The starting design is an antibody Fv directed at a bacterial DUF4325 domain-containing protein.

Target: MTVTYKIQQFTKTSKQLSTRVLADTIADKIKSDQDSVDFTDVEMISSAFADELVFKLKEKDVNFHKVVLNPNQDVRTIFQIVNKRRSKLLKVN

Starting design: VH: QVQLVQSGAEVKKPGSSVKVSCRASGGSFKYYIISWVRQAPGQGLEWMGGIIPADGTAHYAQKFQGRVTITADASTSTAYMELSSLRSEDTAVYYCARPLPIRVPLGGYEPQYLAYWGQGTLVTVSS VL: AIRMTQSPSSVSASVGDRVTITCRASQSISNSLAWYQQKPGKAPKLLIYSASSLQSGVPSRFSGSGSGTDFTLTISSLQPEDFATYYCQQDYDLPLTFGPGTKVDIK

This is the structural model for those sequences.
């Protein structure tokens, strides 16, 4: 079953998302690539929030690009910075 | 916790190939390097190579370059290691392993401290 | 590739003894070092990562120290279940490389 959550289901302060605890709470609800969260009203996120969300979804084999819906450009930029792949396999080239 | 279960022991003749499987369950698979490490009888540990299953990026230790192929099938959560042109010195236990997930600073490389290991697969090469 | 050495190659010790094992890298590896325990017929078990961080579930009698080229694993009071072979491994660069091992035997 596919579920789309609104940010307001997790926090009253939906315009700016800043804590690892909030990211953990969101990640706990995501069961698969079929679930998503609507970021329409989110104006900014911290690198700590983004890093934790990506880290937790990675541990569940969940692609965060499928989970994060409707990010504005600033939010998208922070996720891109955090998600930049830093594998040792790529370093060797 | 992730569990890695490997295929059974094999006896091979020199010049042949072997393909060992490693199936992951109970944890994540796609976004971590799955490493292959071998251990000849009475000897130490030797890293052979690894793969990121999500995109198929693989790297091989130079000693095995040209003889080893590492692949993964994300749909079955299984990694494979194939070693060709087998010799008697290839007799070893072959392990798959996955790293401990560790948070790193932006710009850092993900560490490869191997927390999760398969049970090992004995490959015996004899005439 | 970064060469790893260990000393001693083996040690005989009694329950309750303090055991110290050293690992040396052929170049600086900062703190990018792990320690593993391996018992006969078993896969290695991660004990220490990042030179000094204790893996979950590992007893506090195990500790790691060092940086750069010289590293130490210490077992403060040896227990019967600690008789095994211990390996260091560098994570600074590929290929990942292991030390040759140190066997800890009962005296």

Numbering runs sequentially along each chain. Binder residues are marked VH or VL, and unmarked residues belong to the target. CDR-H1 lies beside Lys58 and the Asp61 loop, CDR-H2 covers Leu89, CDR-H3 reaches from Glu52 to Lys91, and CDR-L3 meets Lys88. All structures and effects here are computed, and none is confirmed by experiment.

Q: VH Gly27 grazes Asp61, VH Ile33 rests on Leu89, and VL Asp91 forms a salt bridge with Lys88. Are VH G27H, VH I33E and VL D91Q likely to strengthen binding?

A: No, they probably weaken it. VH His27 finds no stable partner, VH Glu33 puts charge against Leu89, and VL Gln91 keeps only hydrogen bonds to Lys88. Any of these could be responsible.

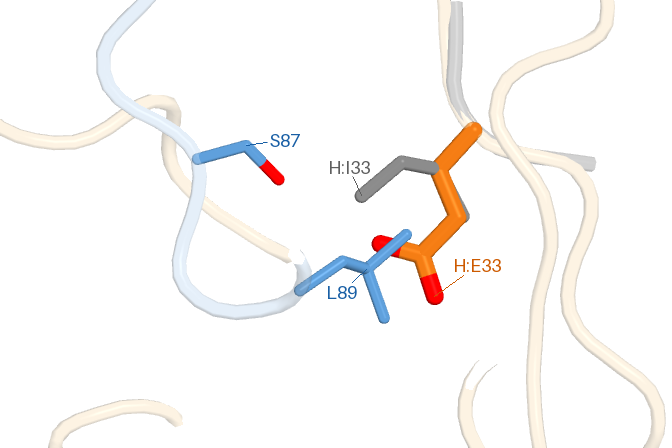
VH I33E near Ser87 and Leu89, with the old side chain gray, the new one orange and target residues blue. Here and below, any dashes link polar atoms that lie close in one sampled model; the text counts only contacts that most of the models share.

Q: VH His59 lies against Leu89 and Val92. How does VH H59Q look for binding?

A: Promising: predicted binding improves, and this becomes the working design. The glutamine still touches Leu89 and adds a hydrogen bond to its backbone, which probably explains the gain.

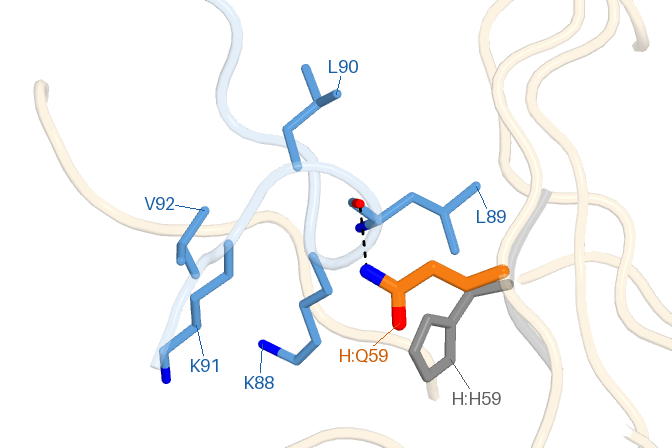
VH H59Q beside Lys88 through Val92.

Q: VH Ser28 touches Glu59, VH Lys30 hydrogen-bonds to Asp61, and VH Glu110 pairs with Lys58 and the Arg86 backbone. What is expected of VH S28M, K30S and E110D?

A: Binding is likely much improved, and all three changes carry forward. The pose shifts: VH Met28 nestles against Leu57, Lys58 and Phe64, VH Ser30 hydrogen-bonds to His65, and VH Tyr31 reaches Val54 and Phe64. VH Asp110 adds a backbone hydrogen bond to Lys88. Burying hydrophobic surface plausibly helps, though this variant cannot divide the credit.

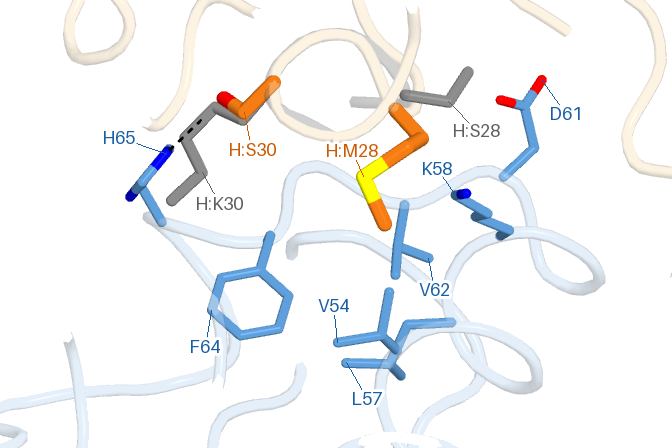
VH S28M and K30S near Leu57, Lys58, Asp61, Phe64 and His65.

Q: VH Tyr31 sits among Val54, Phe64, Phe79 and Asn83. Is VH Y31F likely to strengthen binding?

A: No, it is probably neutral, and the working design stays. Phenylalanine keeps the same contacts, including backbone hydrogen bonds to Lys58 and Asn83, so the hydroxyl seems dispensable.

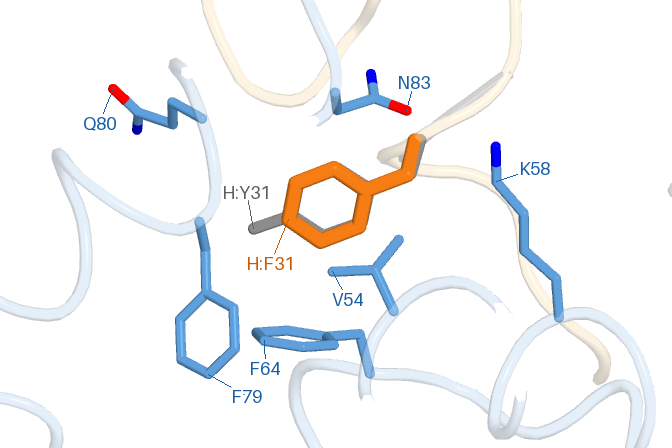
VH Y31F among Val54, Phe64, Phe79 and Asn83.

Q: VH Tyr32 leans on Lys58. How does VH Y32S look?

A: Poor; predicted binding deteriorates sharply. Serine hardly reaches Lys58, and VH Met28 loses its backbone hydrogen bond to Asp61. The ring probably supports both the lysine's long side chain and its own loop.

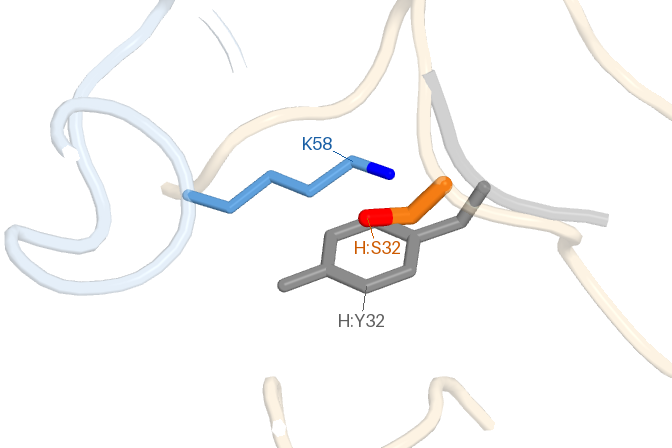
VH Y32S beside Lys58.

Q: VH Ile33 contacts Leu89. What outcome is expected for VH I33V?

A: Binding is likely much impaired. Valine still touches Leu89, but the pose shifts and VH Met28 leaves Leu57 and Lys58. The missing methyl group may help seat the binder, although the local contacts do not explain so large an effect.

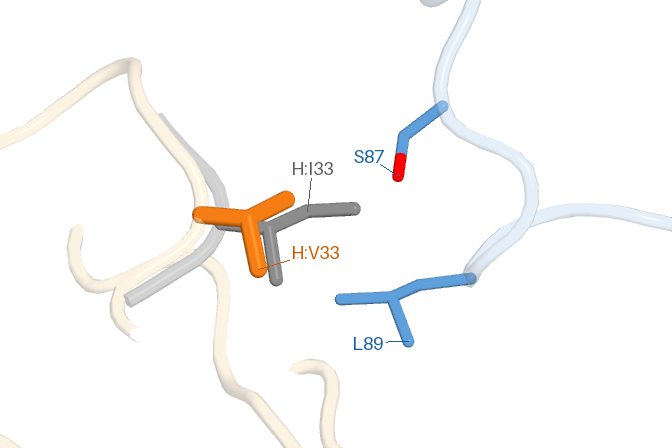
VH I33V near Ser87 and Leu89.

Q: VH Arg103 forms a salt bridge with Glu52 and lies on Phe55, close to the like charge of Arg20. Is VH R103Y likely to strengthen binding?

A: No, it probably weakens it greatly. No reliable pose emerges, so new contacts cannot be read. Tyrosine cannot supply the salt bridge, which may matter more than relieving repulsion.

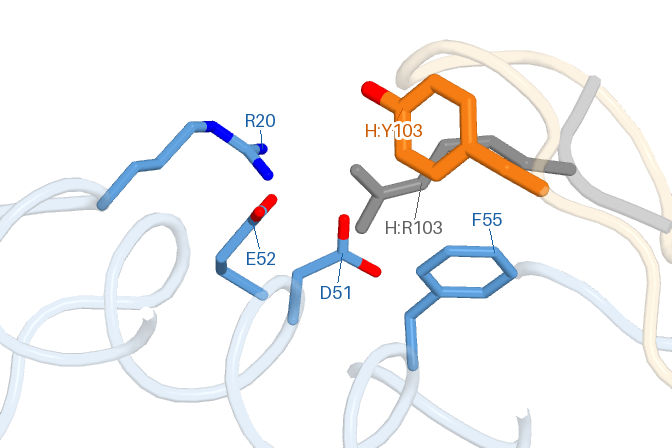
VH R103Y near Arg20, Asp51, Glu52 and Phe55.

Q: VH Asp110 pairs with Lys58, while its backbone hydrogen-bonds to Arg86 and Lys88. How does the reversion VH D110E look?

A: Poor; predicted binding falls steeply. Glutamate keeps the Lys58 and Arg86 interactions but loses the Lys88 bond, and VH Met28 slips off Leu57 and Lys58. With charge unchanged, the shorter side chain apparently sets a better spacing.

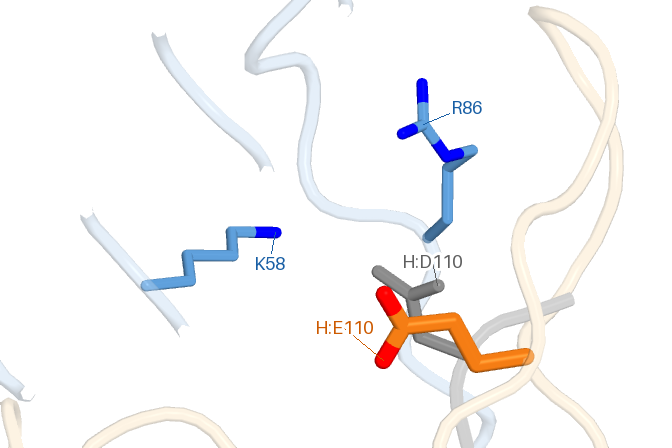
VH D110E with Lys58 and Arg86.

Q: VH Tyr32 rests on Lys58, VH Leu106 brushes Arg85 and Arg86, and VH Pro111 skims Lys88. What is expected of VH Y32H, L106I and P111A?

A: Binding is likely comparable, and the changes are not kept. Histidine preserves the Lys58 contact, suggesting that another flat ring can serve. The other two positions remain peripheral.

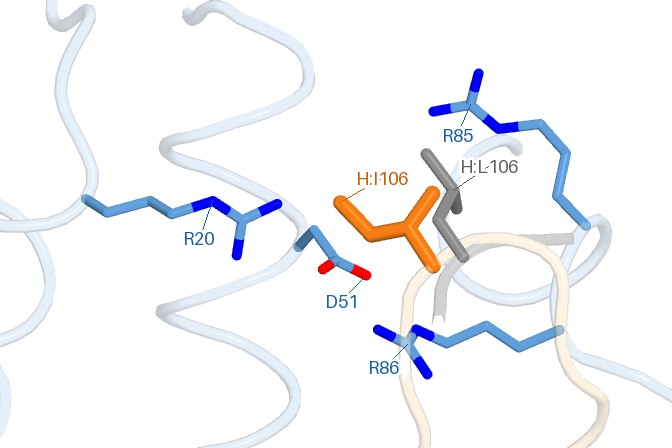
VH L106I near Arg20, Asp51, Arg85 and Arg86.

Q: VH Tyr31 occupies the patch around Phe64, VH Leu106 grazes Arg85 and Arg86, and the VL Tyr92 backbone hydrogen-bonds to Lys91. Are VH Y31F, VH L106V and VL Y92M likely to strengthen binding?

A: Yes, likely, and this becomes the working design. VH Phe31 and VL Met92 keep their predecessors' contacts and VH Val106 stays marginal, but VH Asp110 gains a salt bridge with Arg86. Since VH Y31F alone looks neutral, the benefit may come from the other changes or from the combination.

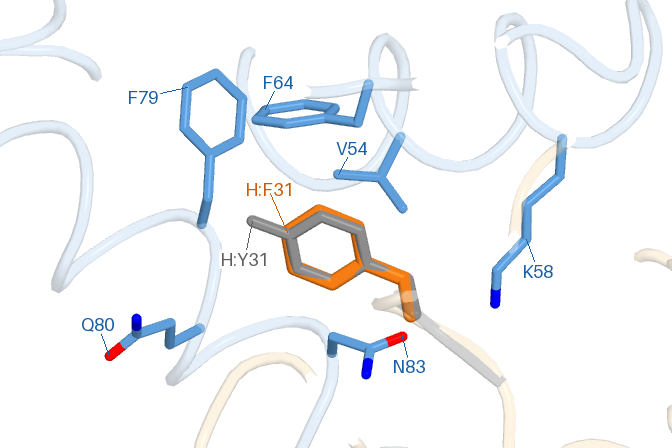
VH Y31F with Val54, Lys58, Phe64 and Phe79.

Q: VH Met28 fits against Leu57, Lys58 and Phe64. How does the reversion VH M28S look?

A: Poor; predicted binding deteriorates greatly. Serine hydrogen-bonds to the backbone of Lys58 and Glu59, while the pose shifts and VH Phe31 loses Val54 and Phe64. Methionine therefore appears to anchor the loop on the hydrophobic patch.

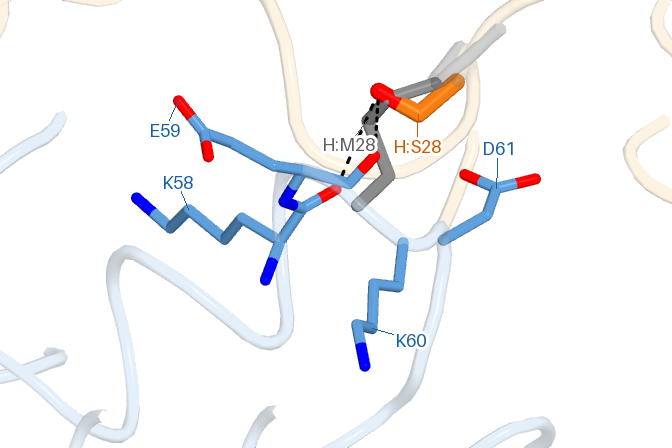
VH M28S beside Lys58 through Asp61.

Q: VH Tyr32 still lies along Lys58. What outcome is expected for VH Y32L?

A: Binding is likely much impaired. Leucine makes no lasting target contact, and the salt bridge from VH Asp110 to Arg86 disappears. Alongside the serine and histidine variants, this suggests that a ring matters more than hydrophobicity.

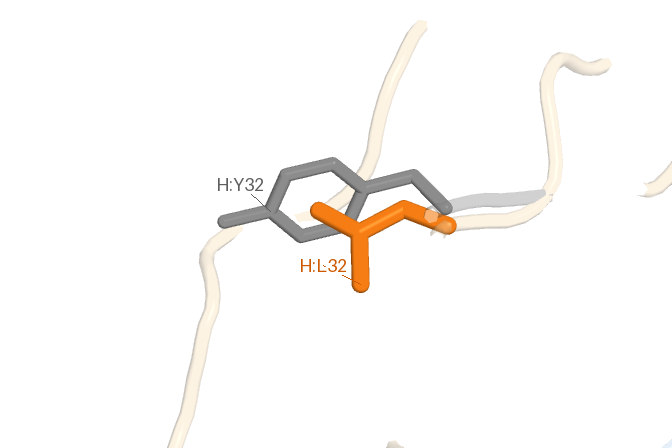
VH Y32L, with no target residue close enough to draw.

Q: VH Gly27 skims the Asp61 loop, VH Ile33 touches Leu89, and VH Tyr109 spans Ser87, Lys88 and Lys91. Are VH G27A, I33L and Y109R likely to strengthen binding?

A: No, they probably weaken it greatly. In a shifted pose, VH Ala27 meets Lys60, VH Leu33 keeps Leu89, and VH Arg109 lies against Arg86. VH Met28 leaves its patch. Extra positive charge may suit this basic surface badly, but no change is isolated.

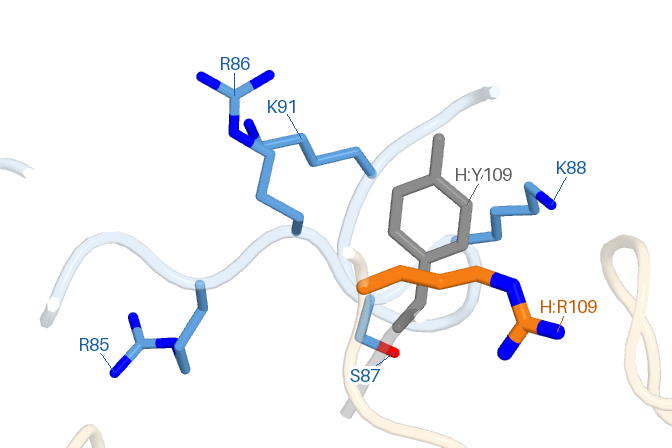
VH Y109R beside Arg85 through Lys88 and Lys91.

Q: VH Ser30 grazes Phe64, VH Tyr32 contacts Lys58, and VL Leu94 rests on Lys88 and Leu89. How do VH S30R, VH Y32L and VL L94F look?

A: Poor; predicted binding drops sharply. VH Arg30 gains salt bridges with the target's Asp33 and Asp61, and VL Phe94 keeps the old contacts. However, VH Leu32 loses Lys58, and the shifted pose displaces VH Met28. VH Y32L, damaging alone, could account for the drop.

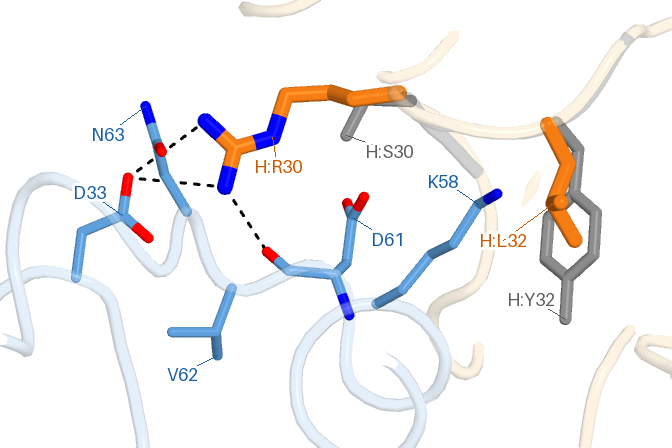
VH S30R and Y32L near the target's Asp33, Lys58 and Asp61.

Q: VH Tyr109 covers Ser87, Lys88 and Lys91. What is expected of VH Y109L?

A: Binding is likely much impaired. Leucine touches Arg86 and Lys88 but misses Ser87 and Lys91. The pose shifts, pulling VH Met28 off Leu57 and Phe64, so tyrosine's broad ring probably steadies the whole arrangement.

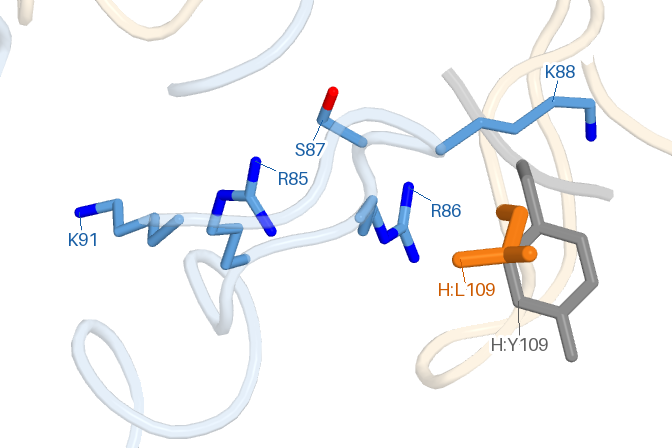
VH Y109L near Arg86, Ser87, Lys88 and Lys91.

Q: VH Gly27 borders the Asp61 loop, VH Ile33 meets Leu89, and VH Tyr109 lies across Ser87, Lys88 and Lys91. Are VH G27E, I33T and Y109L likely to strengthen binding?

A: No, they probably weaken it greatly, and no dependable pose is found. VH Y109L is already unfavorable alone. An acid near Asp61 and a polar group against Leu89 may add to the cost.

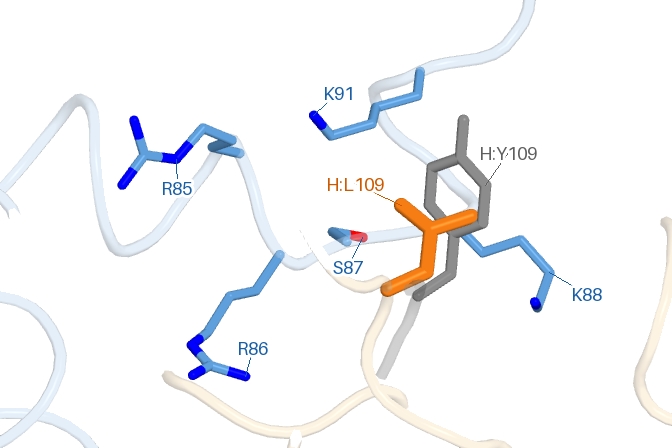
VH Y109L beside Arg85 through Lys88 and Lys91.

Q: VH Arg103 engages Glu52 and Phe55, VH Pro105 brushes Arg86, and VH Tyr109 contacts Ser87, Lys88 and Lys91. How do VH R103G, P105G and Y109A look?

A: Poor; predicted binding deteriorates greatly. The Glu52 salt bridge goes, the glycines only graze the target, and VH Ala109 retains just Lys88. Lost contacts and a floppier CDR-H3 may both contribute.

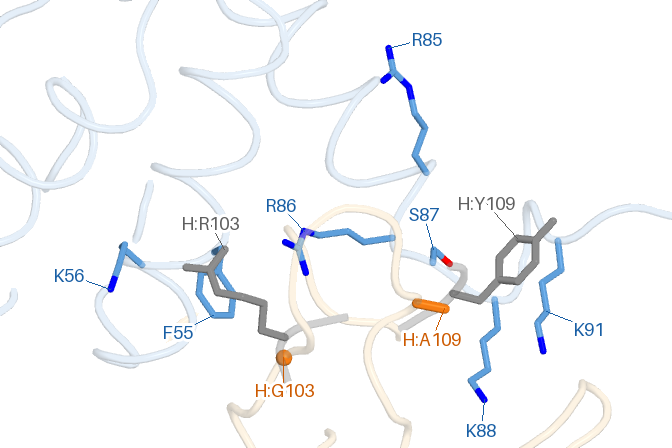
VH Y109A and R103G near Phe55, Arg86, Lys88 and Lys91.

The best design overall carries VH S28M, K30S, Y31F, H59Q, L106V and E110D with VL Y92M. It is predicted to bind far better than the start, with a confidently modelled interface.

Final design: VH: QVQLVQSGAEVKKPGSSVKVSCRASGGMFSFYIISWVRQAPGQGLEWMGGIIPADGTAQYAQKFQGRVTITADASTSTAYMELSSLRSEDTAVYYCARPLPIRVPVGGYDPQYLAYWGQGTLVTVSS VL: AIRMTQSPSSVSASVGDRVTITCRASQSISNSLAWYQQKPGKAPKLLIYSASSLQSGVPSRFSGSGSGTDFTLTISSLQPEDFATYYCQQDMDLPLTFGPGTKVDIK

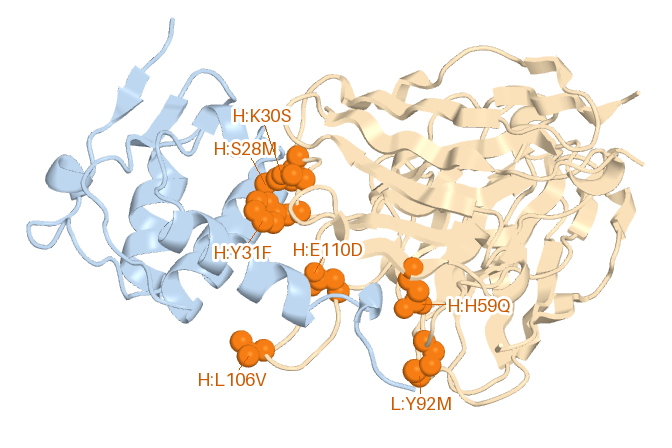
The whole final complex, with the target pale blue, the binder pale orange and side chains that differ from the start as orange spheres.

The predictions favor a binder that covers the hydrophobic patch of Val54, Leu57, Phe64 and Phe79, using methionine at VH 28 and an aromatic ring at VH 31. They favor a ring at VH 32 against Lys58, and isoleucine at VH 33 with glutamine at VH 59 around Leu89. Along the basic stretch from Arg86 to Lys91, they prefer tyrosine at VH 109 and the short acid aspartate at VH 110. Arginine at VH 103 pairs with Glu52, and aspartate at VL 91 with Lys88, though the latter is never tested alone.

The predictions argue against shrinking these anchors, replacing the rings at VH 32 or VH 109 with leucine, or lengthening the acid at VH 110. New polar contacts near Asp61 appear a poor trade whenever CDR-H1 leaves the hydrophobic patch.